# Substitutions in an antibody Fv directed at a mycobacterial DNA-binding domain

The starting design was an antibody Fv modelled against an excisionase-family DNA-binding domain from Mycobacteroides abscessus. All structures and binding outcomes reported here were computed, not measured.

Target sequence: MSAPIPPITPAYTDVNGAATFYDVTPWTIRRWIKIGDLPATRLPGGHLRIRLSDLDALGTPVQVGA

Starting design: VH: EVKLEESGGGLVQPGGSMKLSCVASGFTVKDDIVNWVRQSPEKGLDWVAEIDDDEGGAVTHYAESVKGRFTISRDDSKNSVYLQMNNLRPEDTGIYYCTPEIRGAIYWGQGTLVTVSA VL: DVVMTQTPLSLPVSLGDQASISCRSSQSLVFPNGKAYLHWFLQKPGQSPKLLIYKVSERASGVPERFSGSGSGTDFTLKISRVEAEDLGVYFCSQFFDGGQTFGGGTKLEIK

Predicted structure:
Amino acid sequence: MSAPIPPITPAYTDVNGAATFYDVTPWTIRRWIKIGDLPATRLPGGHLRIRLSDLDALGTPVQVGA
Amino acid sequence: EVKLEESGGGLVQPGGSMKLSCVASGFTVKDDIVNWVRQSPEKGLDWVAEIDDDEGGAVTHYAESVKGRFTISRDDSKNSVYLQMNNLRPEDTGIYYCTPEIRGAIYWGQGTLVTVSA
Amino acid sequence: DVVMTQTPLSLPVSLGDQASISCRSSQSLVFPNGKAYLHWFLQKPGQSPKLLIYKVSERASGVPERFSGSGSGTDFTLKISRVEAEDLGVYFCSQFFDGGQTFGGGTKLEIK
């Protein structure tokens, strides 16, 4: 039995992974990309690739007591 | 310049069918989200349907009031969007607008009038 | 479903007045990306609606600086700093969400 390999933290995700990250639908992620609110790269074959750092940077901290 | 020409409206009896067309120029309908929105004096503005694109092709969504009766589609070679309306009801009466969303900005055509009356 | 409530329903003004139109939603319009996708449209008599403000505060191309939008959460405001005759008509707020849009009932801006 080989030793477990630590999970590789992916630098990228797809539309479904981004949707899970923010708890929104894939439709919302595609809309954000189309209107320019989320950067993405279109790969050969048409699939969208999203950098995880761009997902993390997109969020706004929750304001408390506003 | 974004231009939109809706057509296909008219008078139809309840239970009838009609197909609306929206011919677009100044953008590519496949690349952007396109909606149908209707307006009546009694109900105001009322979203009907949208067509978008994902990695595998066209994706559609419908208002509950039209699900199963209306079908939005597009023909990329003609840069056009359509709304097939079946089993029409008097409450479907209104001016139907083609409203693309292009980089967050929303455009409206001139509209085409649909009247559903006996 | 999100309900959009506009006030007032009718707003009589004199030319040159400041005008303020409110749009309130039944639940927060702020998405997890920190943005709200609330828009303002003007429908002049006999015309189709036209975009004025998108994403709460961004003026559409060609919209004069006297129009400004603000708000957050459930409360949004459109302001016109000095009303001109060309500003008369019905103003609608709208928001979009996964697979849909909802519209306010409209506010008619008219001369006293």

Binder residues are marked HC (heavy chain) or LC (light chain), and unmarked residues belong to the target. Numbering is sequential along each chain.

The Fv sat across the target's helical stretch from Trp27 to Ile35. HC Glu50 and HC Glu101 formed salt bridges with Arg31, and HC Asp52 paired with Lys34, while the rest of CDR-H2 reached Arg30, His47 and Leu48. LC Tyr37 hydrogen-bonded to Trp32 and Asp37, LC Lys35 and LC Lys55 paired with Asp37, and LC Asp98 hydrogen-bonded to Thr25 and Thr28.

## 1. HC D52N

In the prediction, HC D52N made the Fv bind more tightly than the starting design. The neutral amide gave up the salt bridge to Lys34, but HC Asp53 took it over, and the HC Lys30 backbone gained a hydrogen bond to the same lysine. This acidic loop may have carried more charge than it needed. The mutant became the parent, the best design so far and the basis for further substitutions.

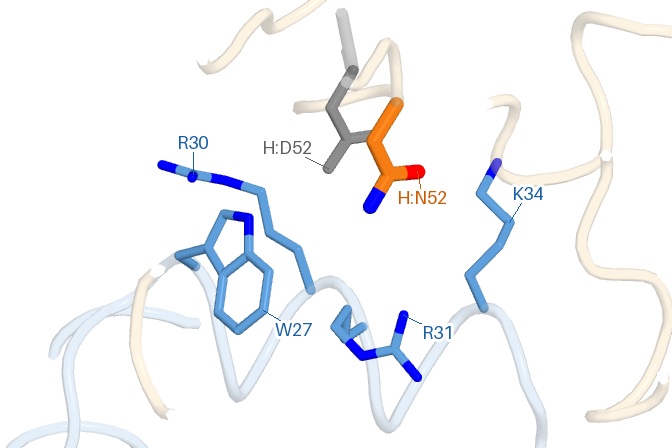
HC D52N is shown with the old side chain in gray, the new one in orange, and target Trp27, Arg30, Arg31 and Lys34 in blue. These views use one predicted model apiece and draw its polar contacts as dashes; the text goes by what most predictions agree on, which may be fewer bonds.

## 2. HC N52Y

The computed verdict on HC N52Y was reduced binding. The ring lay against Arg30 and Lys34, which asparagine had only grazed, but Lys34 lost its salt bridge to HC Asp53 and its hydrogen bond to HC Lys30. The bulk probably rearranged the loop's polar contacts unfavorably, although new ones formed. The parent was kept.

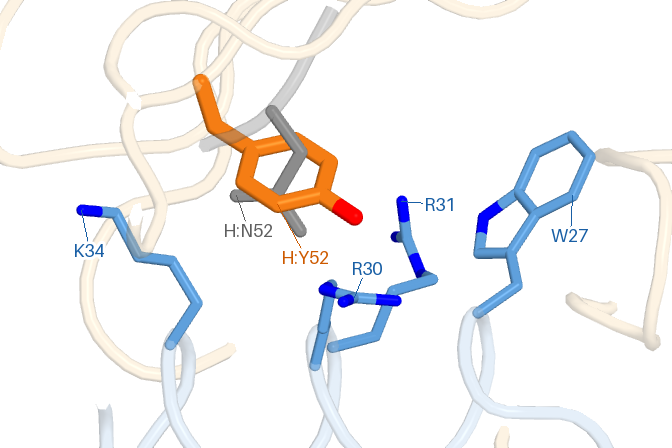
HC N52Y is shown with target Trp27, Arg30, Arg31 and Lys34.

## 3. HC E55Q + LC F31Q

Against the parent, HC E55Q + LC F31Q was predicted to leave binding about the same. HC Gln55 held on to His47 but released Gly46 and Leu48, while LC Gln31 traded aromatic packing on Thr28 and Trp32 for a hydrogen bond to Trp32. Gains elsewhere, including a salt bridge from HC Asp53 to Arg42, may have offset the losses. Neither substitution was retained.

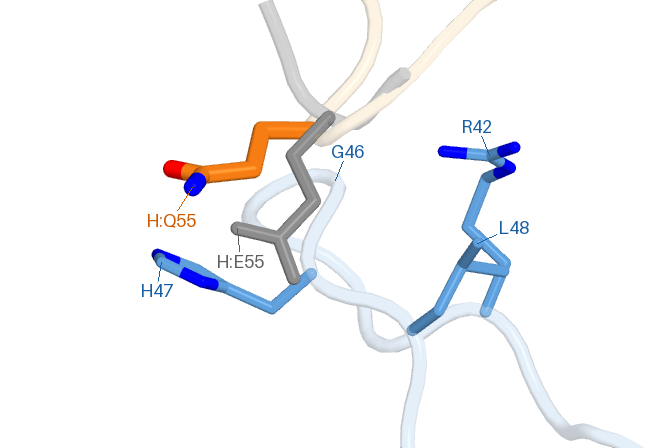
HC E55Q is shown with target Arg42, Gly46, His47 and Leu48.

## 4. HC E101Y + LC N33L + LC Y37M + LC D98Y

The HC E101Y + LC N33L + LC Y37M + LC D98Y mutant was predicted to bind far worse than the parent and was discarded. HC Tyr101 lacked the salt bridge to Arg31, LC Met37 the hydrogen bonds to Trp32 and Asp37, and LC Tyr98 those to Thr25 and Thr28. LC Leu33 set a nonpolar group against Asp37. Stripping out so much polar pairing plausibly caused the decline, though no substitution could be singled out.

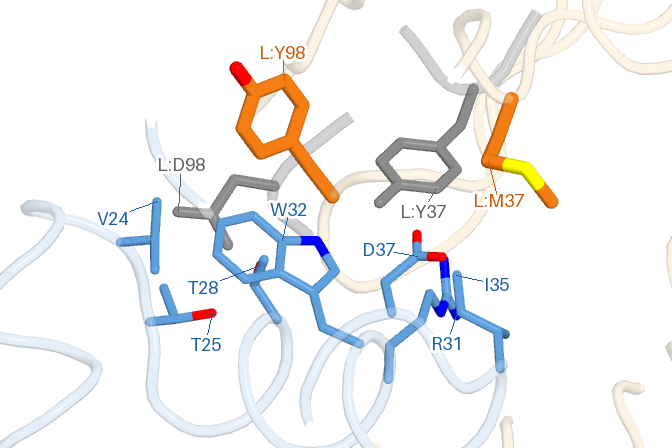
LC D98Y and LC Y37M are shown with target residues including Thr25, Thr28, Trp32 and Asp37.

## 5. HC D54W + LC P32A

Against the target, HC D54W + LC P32A was predicted to outperform the parent. HC Asp54 had formed a salt bridge with Arg30, whereas the tryptophan spread across Val15, Arg30, Ile33 and Leu48. In CDR-L1, alanine kept the proline's contact with Tyr22 but not with Val24. Covering a largely hydrophobic patch with the indole was a likely source of the gain, although neither substitution was tested alone. Both were carried forward.

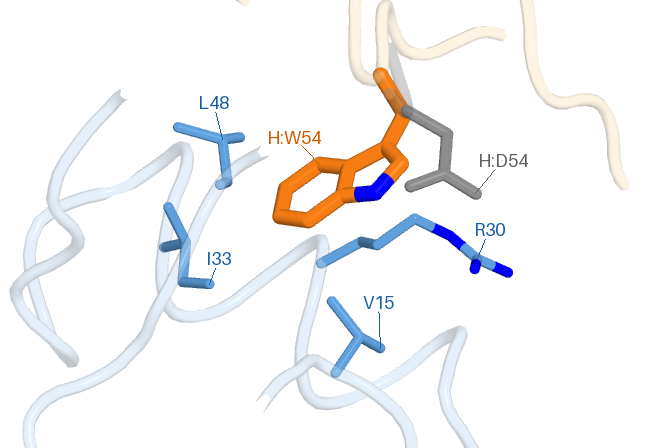
HC D54W is shown with target Val15, Arg30, Ile33 and Leu48.

## 6. HC A105L + LC F97H

Predicted affinity following HC A105L + LC F97H stayed near that of the parent. Although these positions lay in CDR-H3 and CDR-L3, neither made a lasting contact with the target before or after substitution, which fitted the neutral result. The parent was kept.

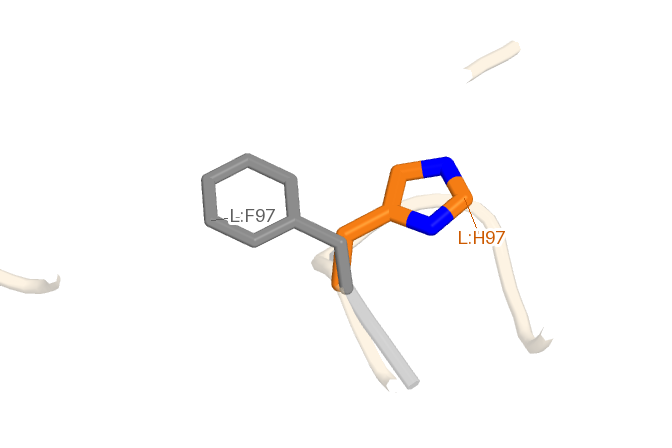
LC F97H is shown, with no target residue near enough to draw.

## 7. LC F97H

On its own, LC F97H made the modelled binding neither tighter nor weaker. Histidine, like phenylalanine, did not consistently engage the target, and a contact gained between LC Asn33 and Leu58 brought no evident benefit. The substitution was not retained.

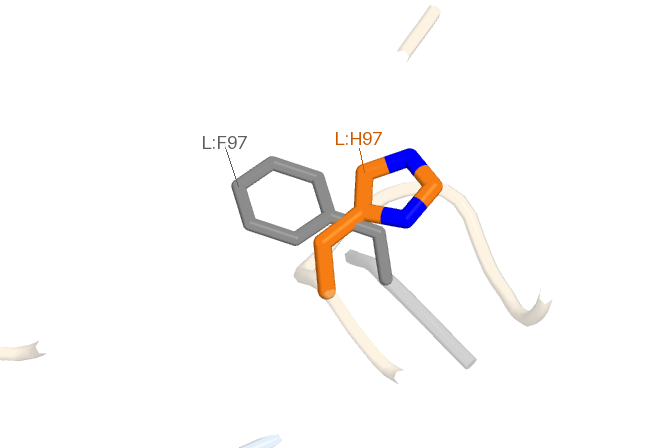
LC F97H is shown without target residues, as none lay close enough.

## 8. HC D53T + HC A105L + LC V30L + LC A36T

The computed verdict on HC D53T + HC A105L + LC V30L + LC A36T was improved binding. HC Thr53 hydrogen-bonded to Lys34 through its backbone, as the aspartate had, and the other three positions had no persistent target contact in either form. The contacts therefore did not explain the gain. All four substitutions passed into the new parent.

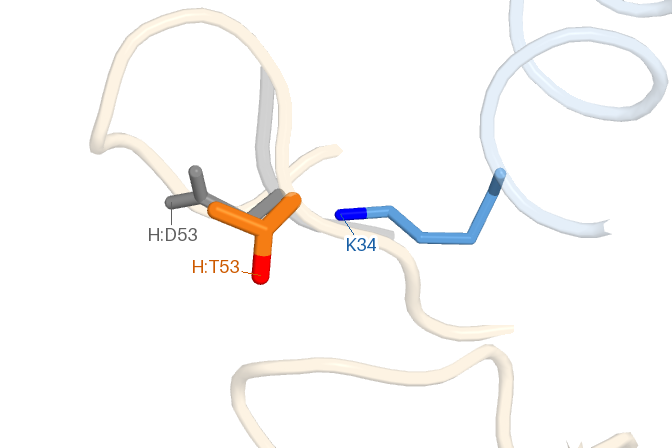
HC D53T is shown with target Lys34.

## 9. LC G99F

Against the parent, LC G99F was predicted to leave the Fv a far poorer binder, and it was dropped. Glycine had only brushed Trp27, whereas phenylalanine rested on Thr25 and the LC Asp98 backbone gained a hydrogen bond there. These added contacts did not account for the loss. CDR-L3 may have needed the small size or backbone freedom of glycine.

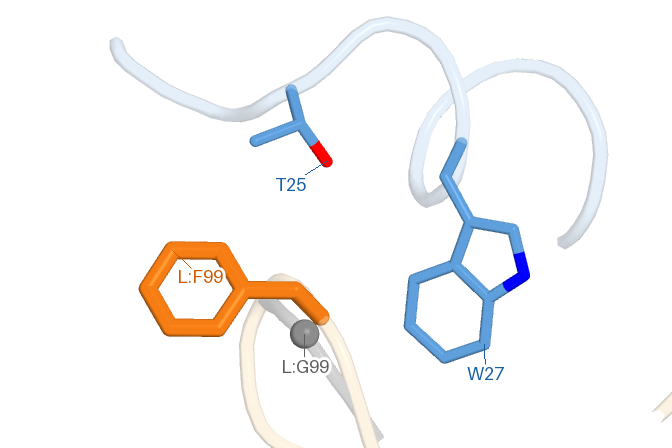
LC G99F is shown with target Thr25 and Trp27.

## 10. HC N52Y + HC E101R + LC K55H + LC F96R

The HC N52Y + HC E101R + LC K55H + LC F96R mutant bound far worse than the parent in the prediction. Arg31 lost its salt bridges to HC Glu101 and HC Glu50 and faced a like charge in LC Arg96. LC His55 abandoned Asp37, and HC Tyr52, unfavorable earlier, again pressed on Arg30 and Lys34. Placing arginines around a target arginine probably contributed to the decline. The parent was kept.

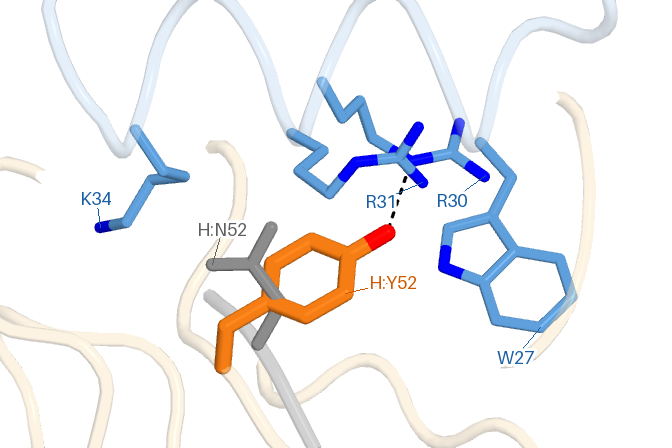
HC N52Y is shown beside target Trp27, Arg30, Arg31 and Lys34.

## 11. HC T53W + HC W54L + LC G34M + LC Y37L

Against the target, HC T53W + HC W54L + LC G34M + LC Y37L was predicted to perform far below the parent and was set aside. HC Leu54 no longer reached Val15 or Ile33, and LC Leu37 could not hydrogen-bond to Trp32 or Asp37. HC Trp53 preserved the backbone bond to Lys34. LC Met34 added packing against Trp32, Asp37 and Leu58, apparently too little to compensate.

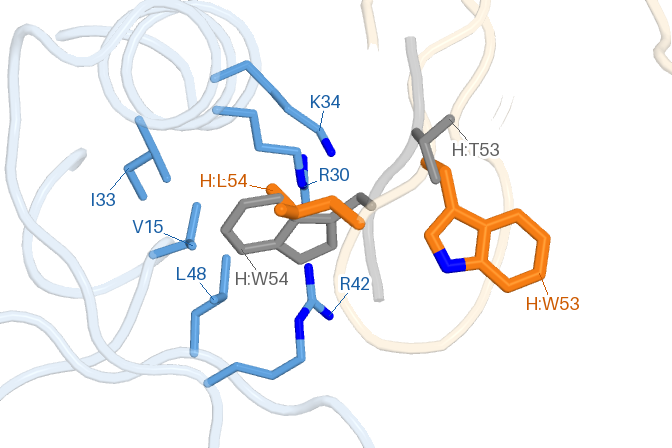
HC W54L and HC T53W are shown with target residues including Val15, Arg30, Ile33, Lys34 and Leu48.

## 12. HC I33F

Predicted affinity following HC I33F decreased relative to the parent, which was kept. This CDR-H1 position retained its packing against Arg31 and Lys34 and added Ile35, so lost contacts were not the explanation. The rigid ring may have fitted against the helix less comfortably than isoleucine.

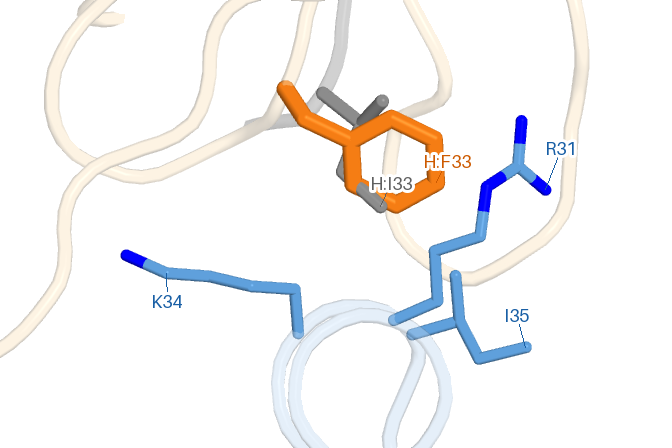
HC I33F is shown with target Arg31, Lys34 and Ile35.

## 13. LC K35H + LC Y37F + LC F96Y + LC D98V

In the model, LC K35H + LC Y37F + LC F96Y + LC D98V greatly weakened binding. LC His35 replaced a salt bridge to Asp37 with a hydrogen bond, and LC Phe37 lacked the hydroxyl that had engaged Trp32 and Asp37. LC Val98 forfeited the hydrogen bonds to Thr25 and Thr28, while LC Tyr96 still lay against Arg31. The combined loss of polar contacts was again a plausible cause, and the parent was kept.

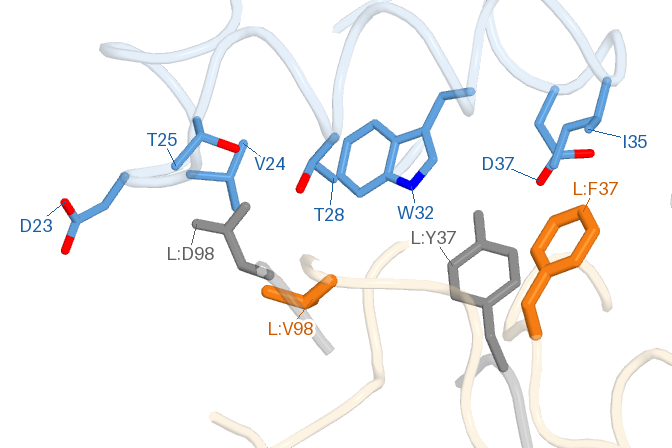
LC D98V and LC Y37F are shown with target residues including Thr25, Thr28, Trp32 and Asp37.

## 14. HC N52P

The computed verdict on HC N52P was sharply reduced binding. Proline lost the asparagine's contact with Lys34, and the Fv shifted on the target. HC Thr53 lost its backbone hydrogen bond, and HC Trp54 came away from Val15 and Arg30. Proline's constrained backbone probably reshaped CDR-H2, spreading the damage to its neighbors. The mutant was discarded.

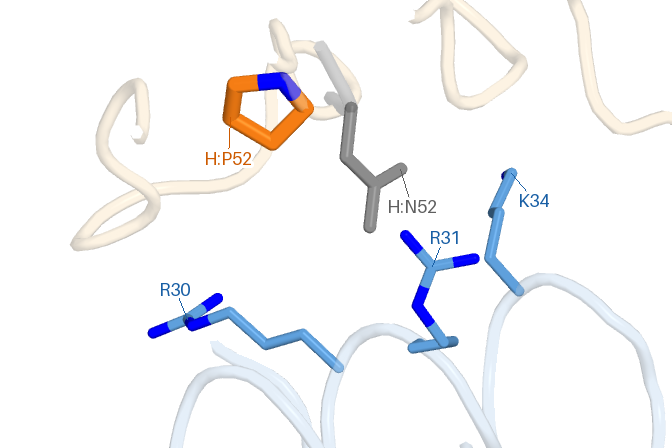
HC N52P is shown with target Arg30, Arg31 and Lys34.

## 15. HC E50L

Against the parent, HC E50L was predicted to give a much poorer binder and was not retained. Glutamate had contacted and hydrogen-bonded to Trp27 while pairing with Arg31, and leucine did none of this. HC Asn52 and HC Thr53 also lost their hold on Lys34. Because the substitution came alone, it pointed directly to this carboxylate as an anchor.

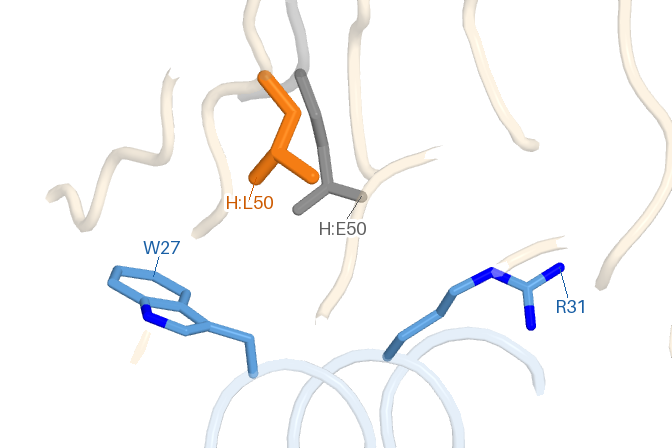
HC E50L is shown with target Trp27 and Arg31.

## 16. HC W54I + HC E55T + LC N33W + LC G99Y

The HC W54I + HC E55T + LC N33W + LC G99Y mutant was predicted to bind far worse than the parent, which was kept. HC Ile54 contacted only Arg30, and HC Thr55 withdrew from His47 and Leu48. LC Trp33 added contact with Leu58, but LC Tyr37 lost its hydrogen bond to Trp32. LC Tyr99 merely skimmed Trp27, as glycine had. Both the reduced CDR-H2 footprint and the loss of that glycine may have contributed.

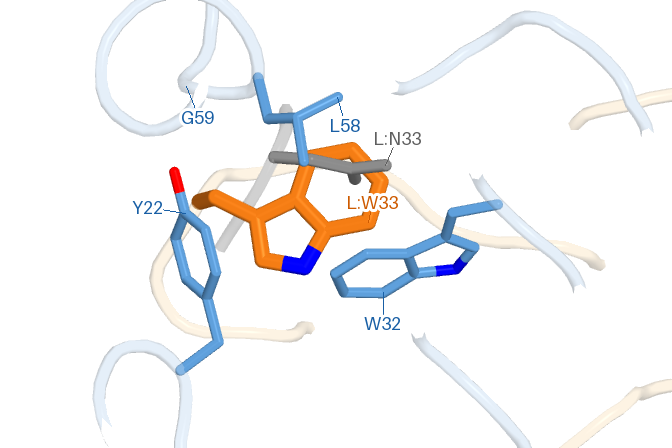
LC N33W is shown with target Tyr22, Trp32, Leu58 and Gly59.

## 17. HC D31Y + LC Y37F

Against the target, HC D31Y + LC Y37F performed far worse than the parent in the prediction and was dropped. The mutant could not be placed reliably on the target, so its contacts were unknown. In the parent, HC Asp31 had only grazed Lys34, whereas LC Tyr37 had hydrogen-bonded to Trp32 and Asp37. The missing hydroxyl was thus a reasonable but unproven explanation.

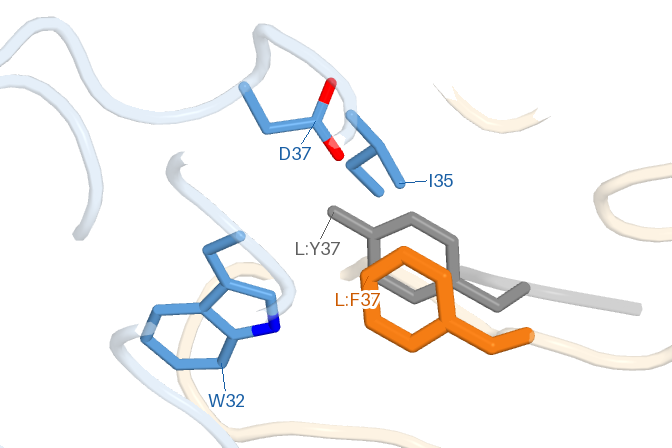
LC Y37F is shown with target Trp32, Ile35 and Asp37.

## 18. HC R103L + HC G104L + LC K35R + LC G100Q

Predicted affinity following HC R103L + HC G104L + LC K35R + LC G100Q fell steeply, and the parent was kept. No dependable binding arrangement emerged to explain why. Previously, HC Arg103 and HC Gly104 had lightly touched Ile35, LC Gly100 had lain near Trp27, and LC Lys35 had paired with Asp37. Replacing two loop glycines might have distorted the binding surface.

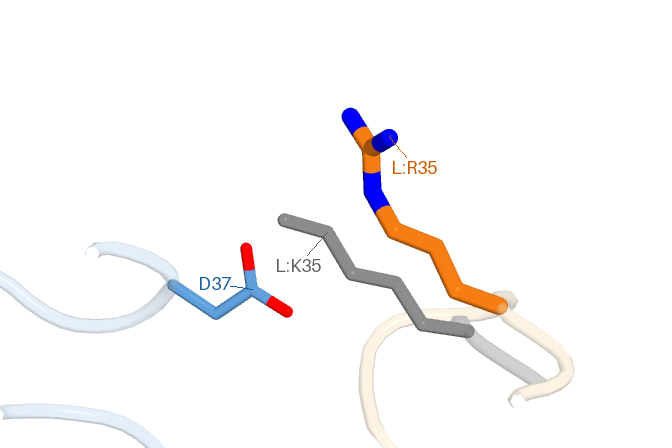
LC K35R is shown with target Asp37, with the mutant laid onto the parent's pose.

## The resulting design

Mutant 8 was the best design overall and was predicted to bind far better than the starting Fv, with moderate confidence in its modelled interface. It carried HC D52N + HC D53T + HC D54W + HC A105L + LC V30L + LC P32A + LC A36T.

Final design: VH: EVKLEESGGGLVQPGGSMKLSCVASGFTVKDDIVNWVRQSPEKGLDWVAEINTWEGGAVTHYAESVKGRFTISRDDSKNSVYLQMNNLRPEDTGIYYCTPEIRGLIYWGQGTLVTVSA VL: DVVMTQTPLSLPVSLGDQASISCRSSQSLLFANGKTYLHWFLQKPGQSPKLLIYKVSERASGVPERFSGSGSGTDFTLKISRVEAEDLGVYFCSQFFDGGQTFGGGTKLEIK

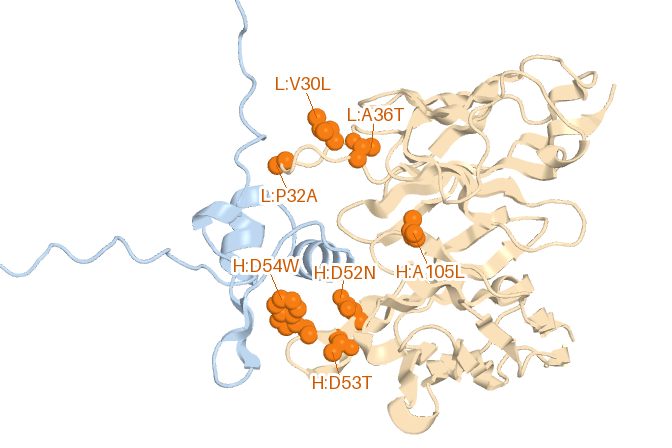
The final complex is shown with the target in pale blue, the binder in pale orange, and side chains that differ from the start as orange spheres.

## What the predictions favored

The predictions favored matched charges and hydrogen bonds around the target's central helix. Arg31 was best served by acidic HC Glu50 and HC Glu101, with HC Ile33 and LC Phe96 packed alongside. Asp37 was met by basic LC Lys35 and LC Lys55 and by LC Tyr37, whose hydroxyl also engaged Trp32, while LC Asp98 suited Thr25 and Thr28. Among these polar residues, only HC Glu50 was tested alone.

In CDR-H2, the favored combination was a small, neutral asparagine at HC 52 and a large aromatic at HC 54, where tryptophan covered Val15, Arg30, Ile33 and Leu48.

The predictions argued against tyrosine or proline at HC 52, phenylalanine at HC 33, and aromatic replacements for LC Gly99. Combined substitutions also cautioned against positive charge near Arg31 and against trading polar anchors for hydrophobic residues. Extra contact with the target did not by itself improve predicted binding.